The starting design is a 115-residue nanobody set against a largely helical face of an inositol monophosphatase family protein from Nocardioidaceae. None of these binders has been made or assayed, so every structure and binding effect here is a prediction.

Target sequence: MPLTTDAVMELMQSVAAEVITPRFRSLSQSQIHEKKPGDLVTVADREAEALLTRALQDAYPEAVILGEEHYAESPSLMGKFRAAGHGFTVDPVDGTKNFVNGSKDHAVMIAEVLDGVTVRGWIWQPEHGQAWVAERGGGVR

Starting nanobody: QVQLVESGGGLVQAGGSLRLSCAASGFTSIPIITYWYRQAPGKEREWVAAIIGSGGITEYADSVKGRFTISRDNAKNTVYLQMNSLKPEDTAVYYCYVLSRGTYWGQGTQVTVSA

Co-folded model of the target and the binder:
């Protein structure tokens, strides 16, 4: 069941409204973890990744969803991603340090990859209300 | 505490119409996605339609596009599937499936389309 570019953007915005935006400037210390020096993760990252991954997997049963946190926990996922030929990368809070520090400069990012080529991309900045979408265009690119 | 209750199924002749309802309770916010799935006897459950967020974006399986319409009444927290021009091939149990912080299935409602 394919999702249109607009459908994926609406999905990203809905997930952000549910699990990211309520945590902006509202995290407790127990909701923030440092996986490595300078590499933060929050409850918002984990929940957003889980929801986005489930939604994409439901829509694309044969695709491999490469979530940033899932990959960190299971590095073999990259091999599955390449072998599947169709996949999505998910970065549920790009700029987690900015998010933790209360900066509006953070984003939800998704890319769709077919046979190693990015074919669609999405960026949603919840605190700026700005969305960007890109599709692999028909020009010489 | 989250509950999904489907209703509106029944027996209808080919070419007829039915409207299914999926009433949701116990949610604190609008679900991320609501789907309708169906399962015919002896077949795998298949996706039929989806409504994303507050109802701005809808998607349909090719087999039902142009005949079925998914919609949402946010005040009632209820999702509908309007099924027109029904065919015997549409005979199935229809399930409401909601993605929110968890995943939830309704119990299903039978739709039978006679020739």
């Amino acid at each position: 069941m394919p999702l249109t570019t607009d459908a994926v953007m609406e999905l990203m915005q809905s997930v952000a409204a549910e699990v990211i935006t309520p945590r902006f400037r509202s995290l407790s210390q127990s909701q923030i973890h440092e996986k490595k020096p300078g590499d933060l993760v929050t409850v918002a990252d984990r929940e957003a990744e889980a929801l986005l991954t489930r939604a994409l997997q439901d829509a694309y049963p044969e695709a491999v969803i490469l979530g940033e946190e899932h990959y960190a926990e299971s590095p073999s996922l990259m091999g599955k991603f390449r072998a599947a030929g169709h996949g999505f990368t998910v970065d549920p809070v790009d700029g987690t340090k900015n998010f933790v520090n209360g900066s509006k400069d953070h984003a939800v990012m998704i890319a769709e990859v077919l046979d190693g080529v990015t074919v669609r991309g999405w960026i949603w900045q919840p605190e700026h209300g700005q969305a960007w979408v890109a599709e692999r265009g028909g020009g010489v690119r | 505490q989250v509950q999904l209750v489907e209703s509106g199924g029944g027996l209808v002749q080919a070419g007829g119409s039915l409207r299914l309802s999926c009433a949701a309770s116990g949610f604190t916010s609008i679900p991320i996605i609501t789907y309708w799935y169906r399962q015919a006897p002896g077949k795998e459950r298949e996706w039929v339609a989806a409504i994303i967020g507050s109802g701005g974006i809808t998607e349909y399986a090719d087999s039902v596009k142009g005949r079925f319409t998914i919609s949402r009444d946010n005040a009632k927290n209820t999702v509908y599937l309007q099924m027109n021009s029904l065919k015997p091939e549409d005979t199935a149990v229809y399930y409401c499936y909601v993605l929110s912080r968890g995943t939830y299935w309704g119990q299903g409602t039978q739709v039978t389309v006679s020739a």

Numbering runs sequentially along each chain, without an antibody scheme. The binder's CDR1 and CDR2 lie along the target's first helix, from Asp6 to Glu18, using Ile32, Ile33, Ile52 and Ile57. Binder Trp47 and Glu59 meet the target's N-terminal loop. CDR3 mostly covers a second helix, from target Glu47 to Asp58, through Tyr97, Leu99, Arg101 and Thr103.

## Variant 1: S29D

S29D, in CDR1, is predicted to impair binding. Ser29 hydrogen-bonds to target Glu18. Aspartate still touches that residue but loses the bond and brings a negative charge close to it, so repulsion is a likely cost.

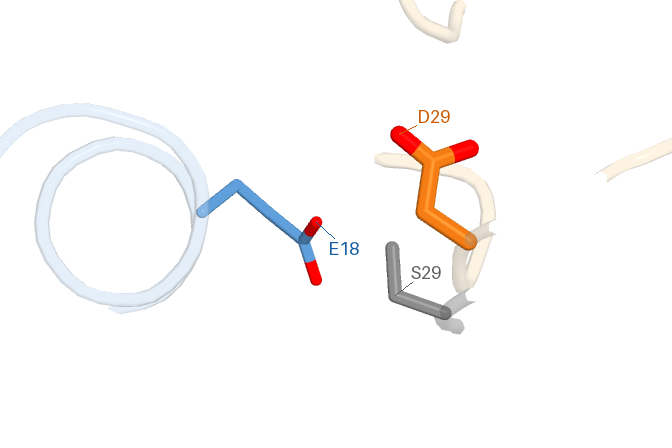
S29D beside target Glu18, with the old side chain in gray, the new one in orange and target residues in blue. These views use one predicted model apiece and draw its polar contacts as dashes; the text follows the consensus of the predictions, so the two can differ.

## Variant 2: I52D

With I52D in CDR2, computed binding goes down sharply. Ile52 packs against target Ala7, Glu10 and Leu11, whereas the aspartate variant cannot be docked reliably. A carboxylate probably suits neither the nonpolar patch nor the neighboring glutamate.

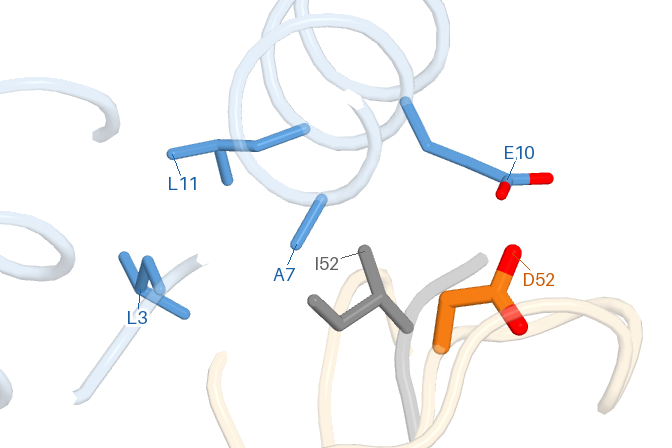
I52D with target Leu3, Ala7, Glu10 and Leu11.

## Variant 3: I57P

I57P makes a poorer predicted binder. Ile57, in CDR2, lies across target Asp6, Ala7 and Glu10, and proline keeps only the latter two. Its ring has less reach and may also constrain the backbone awkwardly.

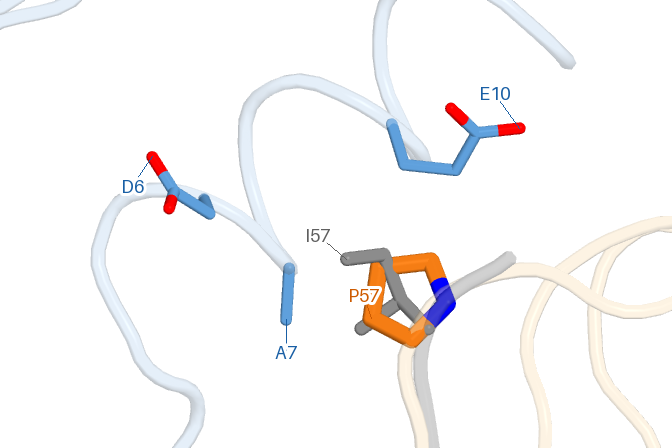
I57P with target Asp6, Ala7 and Glu10.

## Variant 4: S29P and I32F

The CDR1 pair S29P and I32F ranks lower than the running best. Proline touches target Glu18 without serine's hydrogen bond. Phenylalanine keeps Ile32's contacts with target Ser14, Val15 and Glu18 and adds Leu51. Meanwhile, binder Leu99 loses Leu51, and binder Ile52 loses target Ala7. The ring may displace existing packing, though the two swaps cannot be judged separately.

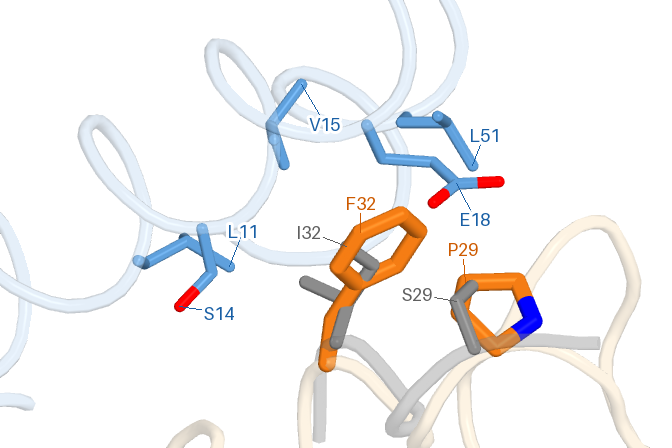
S29P and I32F with target Leu11, Ser14, Val15, Glu18 and Leu51.

## Variant 5: G53L and Y97F

For G53L with Y97F, the predicted effect is strongly negative. Gly53, in CDR2, only grazes target Glu10 and Ser14, while Tyr97, in CDR3, hydrogen-bonds to target Arg54 and Asp58. The variant has no trustworthy pose. Leucine may crowd the helix, and phenylalanine lacks tyrosine's bonding hydroxyl; either or both could be responsible.

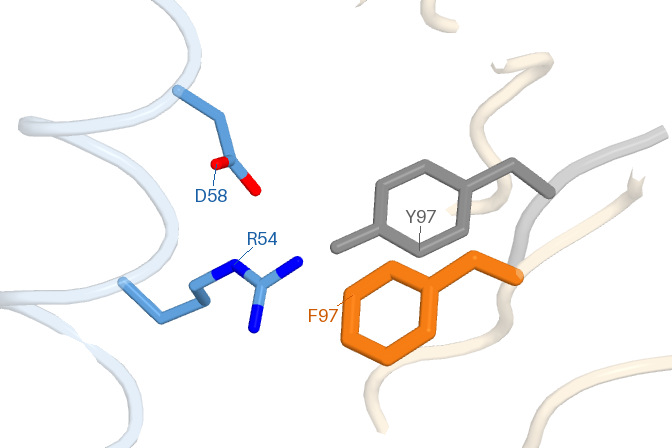
Y97F with target Arg54 and Asp58.

## Variant 6: R101K

R101K, in CDR3, leaves computed binding about level and is not kept. Arg101 forms salt bridges with target Glu18 and Glu47 and bonds to Glu18's backbone, but sits near the like-charged Arg23. Lysine merely brushes Glu18, Val19 and Leu51. Elsewhere, binder Ser54 gains a backbone hydrogen bond to target Glu10, and binder Leu99 loses Leu51. The salt bridges may be worth less than they look, or the changes may cancel.

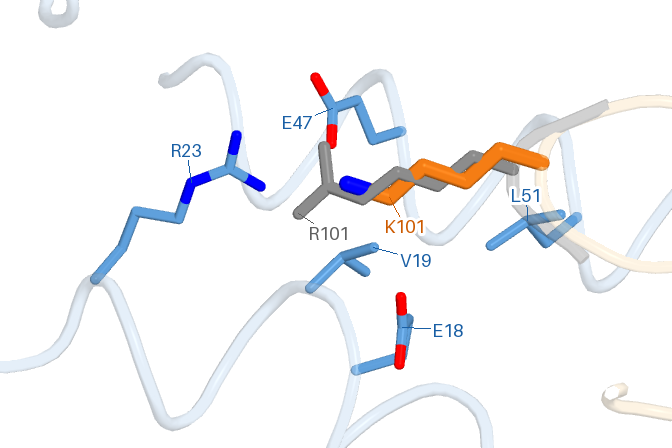
R101K with target Glu18, Val19, Arg23, Glu47 and Leu51.

## Variant 7: R101Y

R101Y is predicted to impair binding. Tyrosine rests on target Glu18 and Val19, with none of arginine's polar bonds. Lysine gave those up too without a clear penalty, so a positive charge near the glutamates, or a flexible side chain, may matter more than exact pairing.

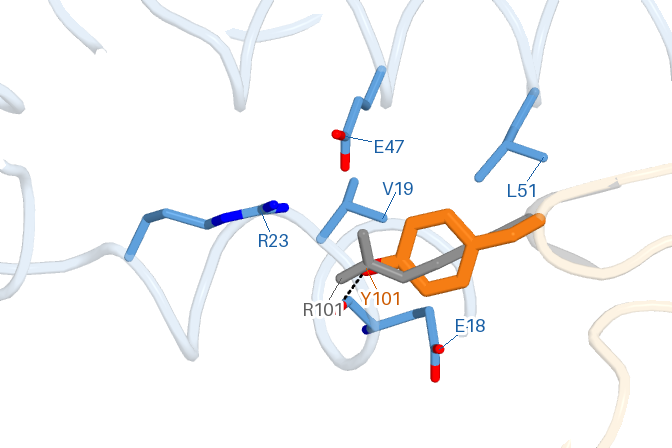
R101Y with target Glu18, Val19, Arg23, Glu47 and Leu51.

## Variant 8: G53A

Computed binding goes down with G53A. The added methyl turns a glancing approach into packing against target Glu10, so lost contacts do not explain the result. The loop may need glycine's small size or its backbone freedom.

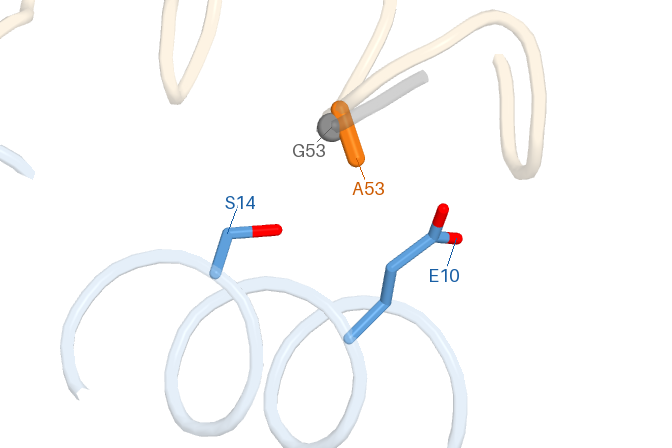
G53A with target Glu10 and Ser14.

## Variant 9: Y35N and G53S

Together, Y35N and G53S give a poorer predicted binder. Tyr35, in CDR1, skims target Ala55 and Asp58, and asparagine makes no lasting contact. Ser53 gains hydrogen bonds to target Glu10 and Ser14, but binder Ile33 comes off target Leu11. The new bonds evidently fall short of offsetting the costs, whichever swap incurs them.

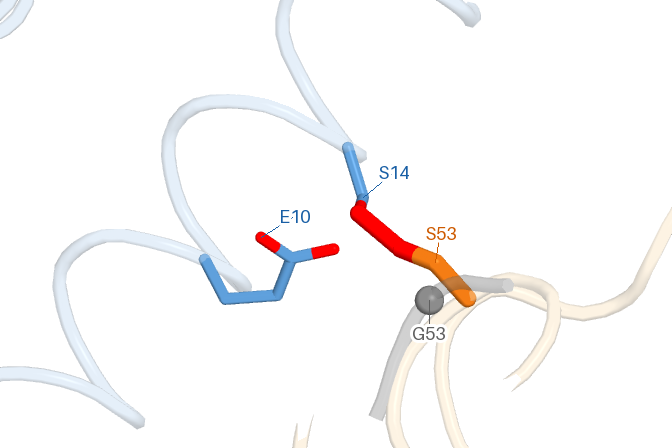
G53S with target Glu10 and Ser14.

## Variant 10: Y35F and I52S

The combination of Y35F and I52S ranks far lower. No dependable pose emerges. Phenylalanine removes a hydroxyl from a residue with only marginal contacts, while serine removes the hydrocarbon that covered target Ala7, Glu10 and Leu11. Given I52D, I suspect position 52, but this pair does not isolate it.

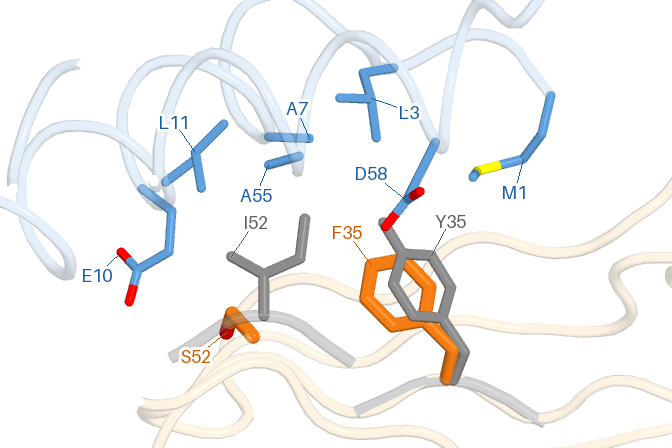
Y35F and I52S, laid onto the earlier design's pose, with target Met1, Leu3, Ala7, Glu10, Leu11, Ala55 and Asp58.

## Variant 11: E59Q

E59Q, in CDR2, is predicted to improve binding and becomes the running best. Glu59 hydrogen-bonds to the side chain and backbone of target Thr4 and touches Ala7. Glutamine keeps both bonds, adds one to the backbone of Pro2, and packs on Met1 and Leu3 instead of Ala7. Its amide can donate a hydrogen bond to a backbone carbonyl, as a carboxylate cannot, and shedding a negative charge may also help on this acidic face. Binder Ser54 gains a backbone bond to target Glu10, while Ile52 loses Ala7.

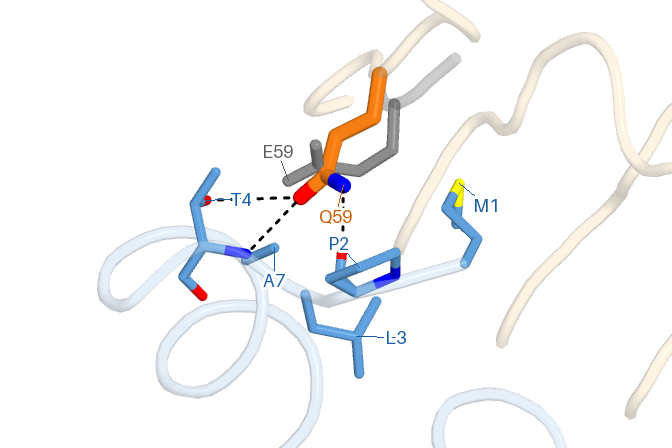
E59Q with target Met1, Pro2, Leu3, Thr4 and Ala7.

## Variant 12: L99I

Added to the E59Q design, L99I has a negative predicted effect. Leu99, in CDR3, packs against target Arg54 and Ala55, and isoleucine retains only Ala55. The two are equal in size, so branching nearer the backbone probably gives the poorer fit.

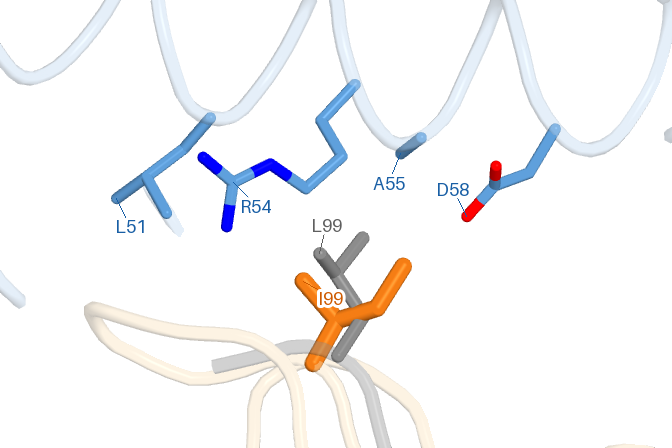
L99I with target Leu51, Arg54, Ala55 and Asp58.

## Variant 13: G53I

G53I yields a much poorer predicted binder. Isoleucine finds no stable target contact, and the bonds around it shift. Binder Ser54 loses its backbone bond to target Glu10, which Gly56 and Ile57 take up. Binder Ser29 lets go of target Glu18, and Ile52 regains Ala7. This looks like a loop rearranging around a side chain it cannot accommodate, consistent with the milder penalty for alanine.

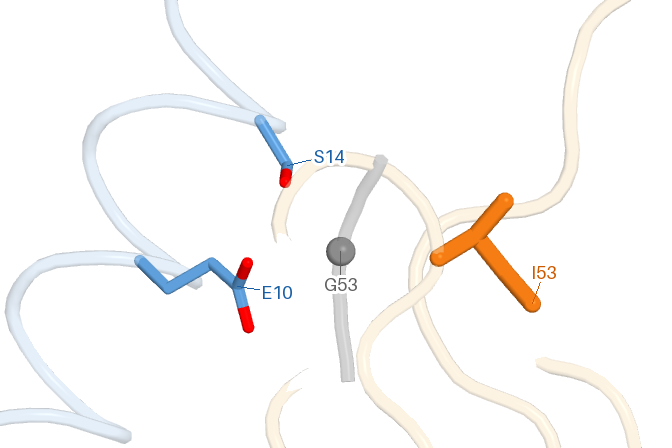
G53I with target Glu10 and Ser14.

## Variant 14: Y35T and S100A

Computed binding goes up with Y35T and S100A, and both join E59Q in the running best. Tyr35 lightly touches target Met1, Ala55 and Asp58, and threonine brushes only Met1. In CDR3, Ala100 grazes target Leu51 just as serine did. Binder Ser29 also loses its bond to target Glu18. These contacts do not explain the gain, and neither swap can be credited alone.

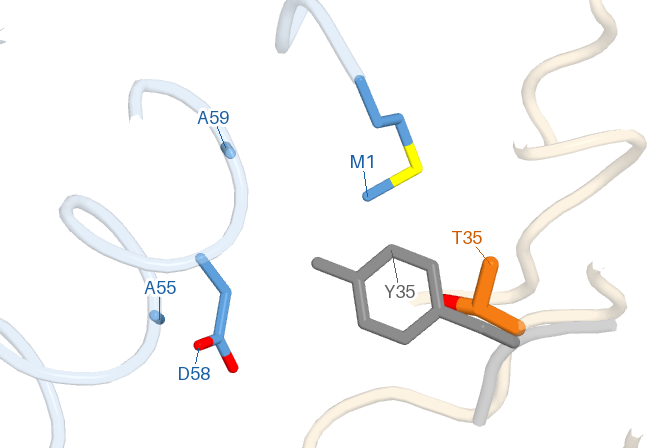
Y35T with target Met1, Ala55, Asp58 and Ala59.

## Variant 15: G53K and Q59L

G53K with Q59L ranks far below the running best. Lysine packs on target Glu10 without forming a salt bridge, and binder Ser54 loses a backbone bond to target Ser14. Leucine touches target Met1 and Ala7 but cannot make glutamine's hydrogen bonds to Pro2 and Thr4. Both swaps plausibly contribute.

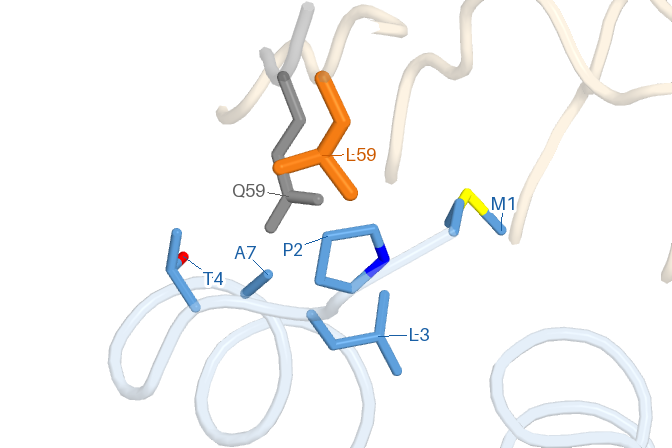
Q59L with target Met1, Pro2, Leu3, Thr4 and Ala7.

## Variant 16: I57Y

The predicted effect of I57Y is negative. Tyrosine keeps isoleucine's contacts with target Asp6, Ala7 and Glu10 and adds a hydrogen bond to Thr4. Binder Ile32 and Ile33 also gain packing on target Glu18 and Leu11, respectively. Against that, binder Ser54 loses its backbone bond to Glu10. The ring may unsettle CDR2, but the contacts offer no clear answer.

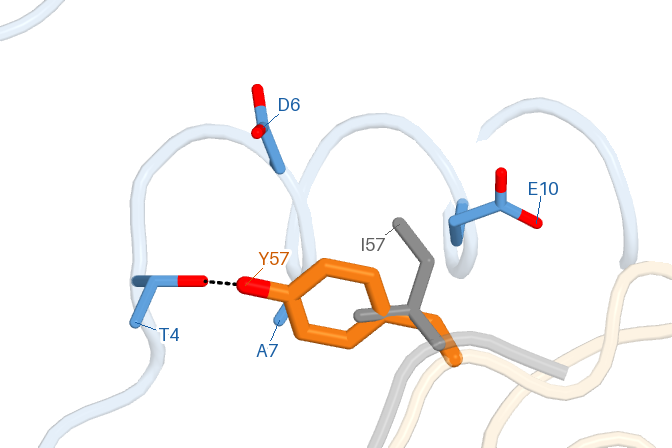
I57Y with target Thr4, Asp6, Ala7 and Glu10.

## What the target wants

The best design overall is variant 14, carrying Y35T, E59Q and S100A. It is a far better predicted binder than the start, with a confidently modelled interface.

Final nanobody: QVQLVESGGGLVQAGGSLRLSCAASGFTSIPIITTWYRQAPGKEREWVAAIIGSGGITQYADSVKGRFTISRDNAKNTVYLQMNSLKPEDTAVYYCYVLARGTYWGQGTQVTVSA

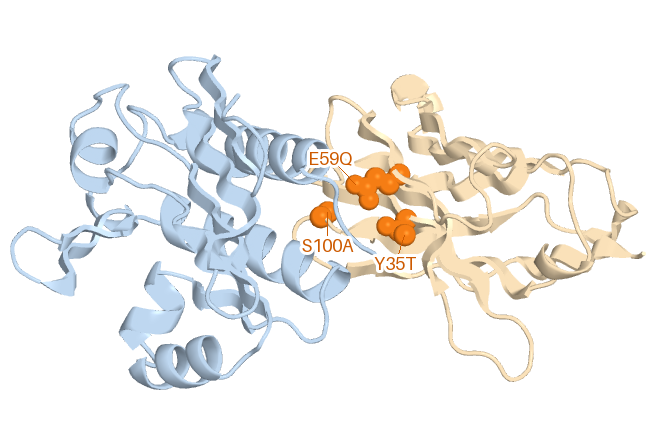
The final complex, with the target in pale blue, the binder in pale orange and side chains that differ from the start as orange spheres.

Along the target's first helix, the predictions favor medium-sized aliphatic side chains: binder Ile32 on Ser14 and Val15, Ile52 on Glu10 and Leu11, and Ile57 on Asp6, Ala7 and Glu10. They favor glycine at binder position 53, probably because it lets the backbone of Ser54 and Gly55 bond to this helix. Every variant that replaces it ranks lower.

At the target's N-terminal loop, the preference is for a neutral amide at binder position 59, bonding to Pro2 and Thr4, with binder Trp47 and Ala50 against Met1. On the second helix, leucine suits binder position 99 better than isoleucine, and binder Tyr97 bonds to Asp58, although it is never changed alone. Position 101 does about equally well with arginine or lysine near the target's glutamates. Thr35 and Ala100 are favored as a pair, despite minimal contact.

The predictions argue against aspartate at binder positions 29 and 52, proline at 57, and tyrosine at 57 or 101. Extra contacts alone are a poor guide here, since several variants gain a hydrogen bond or new packing and still rank lower.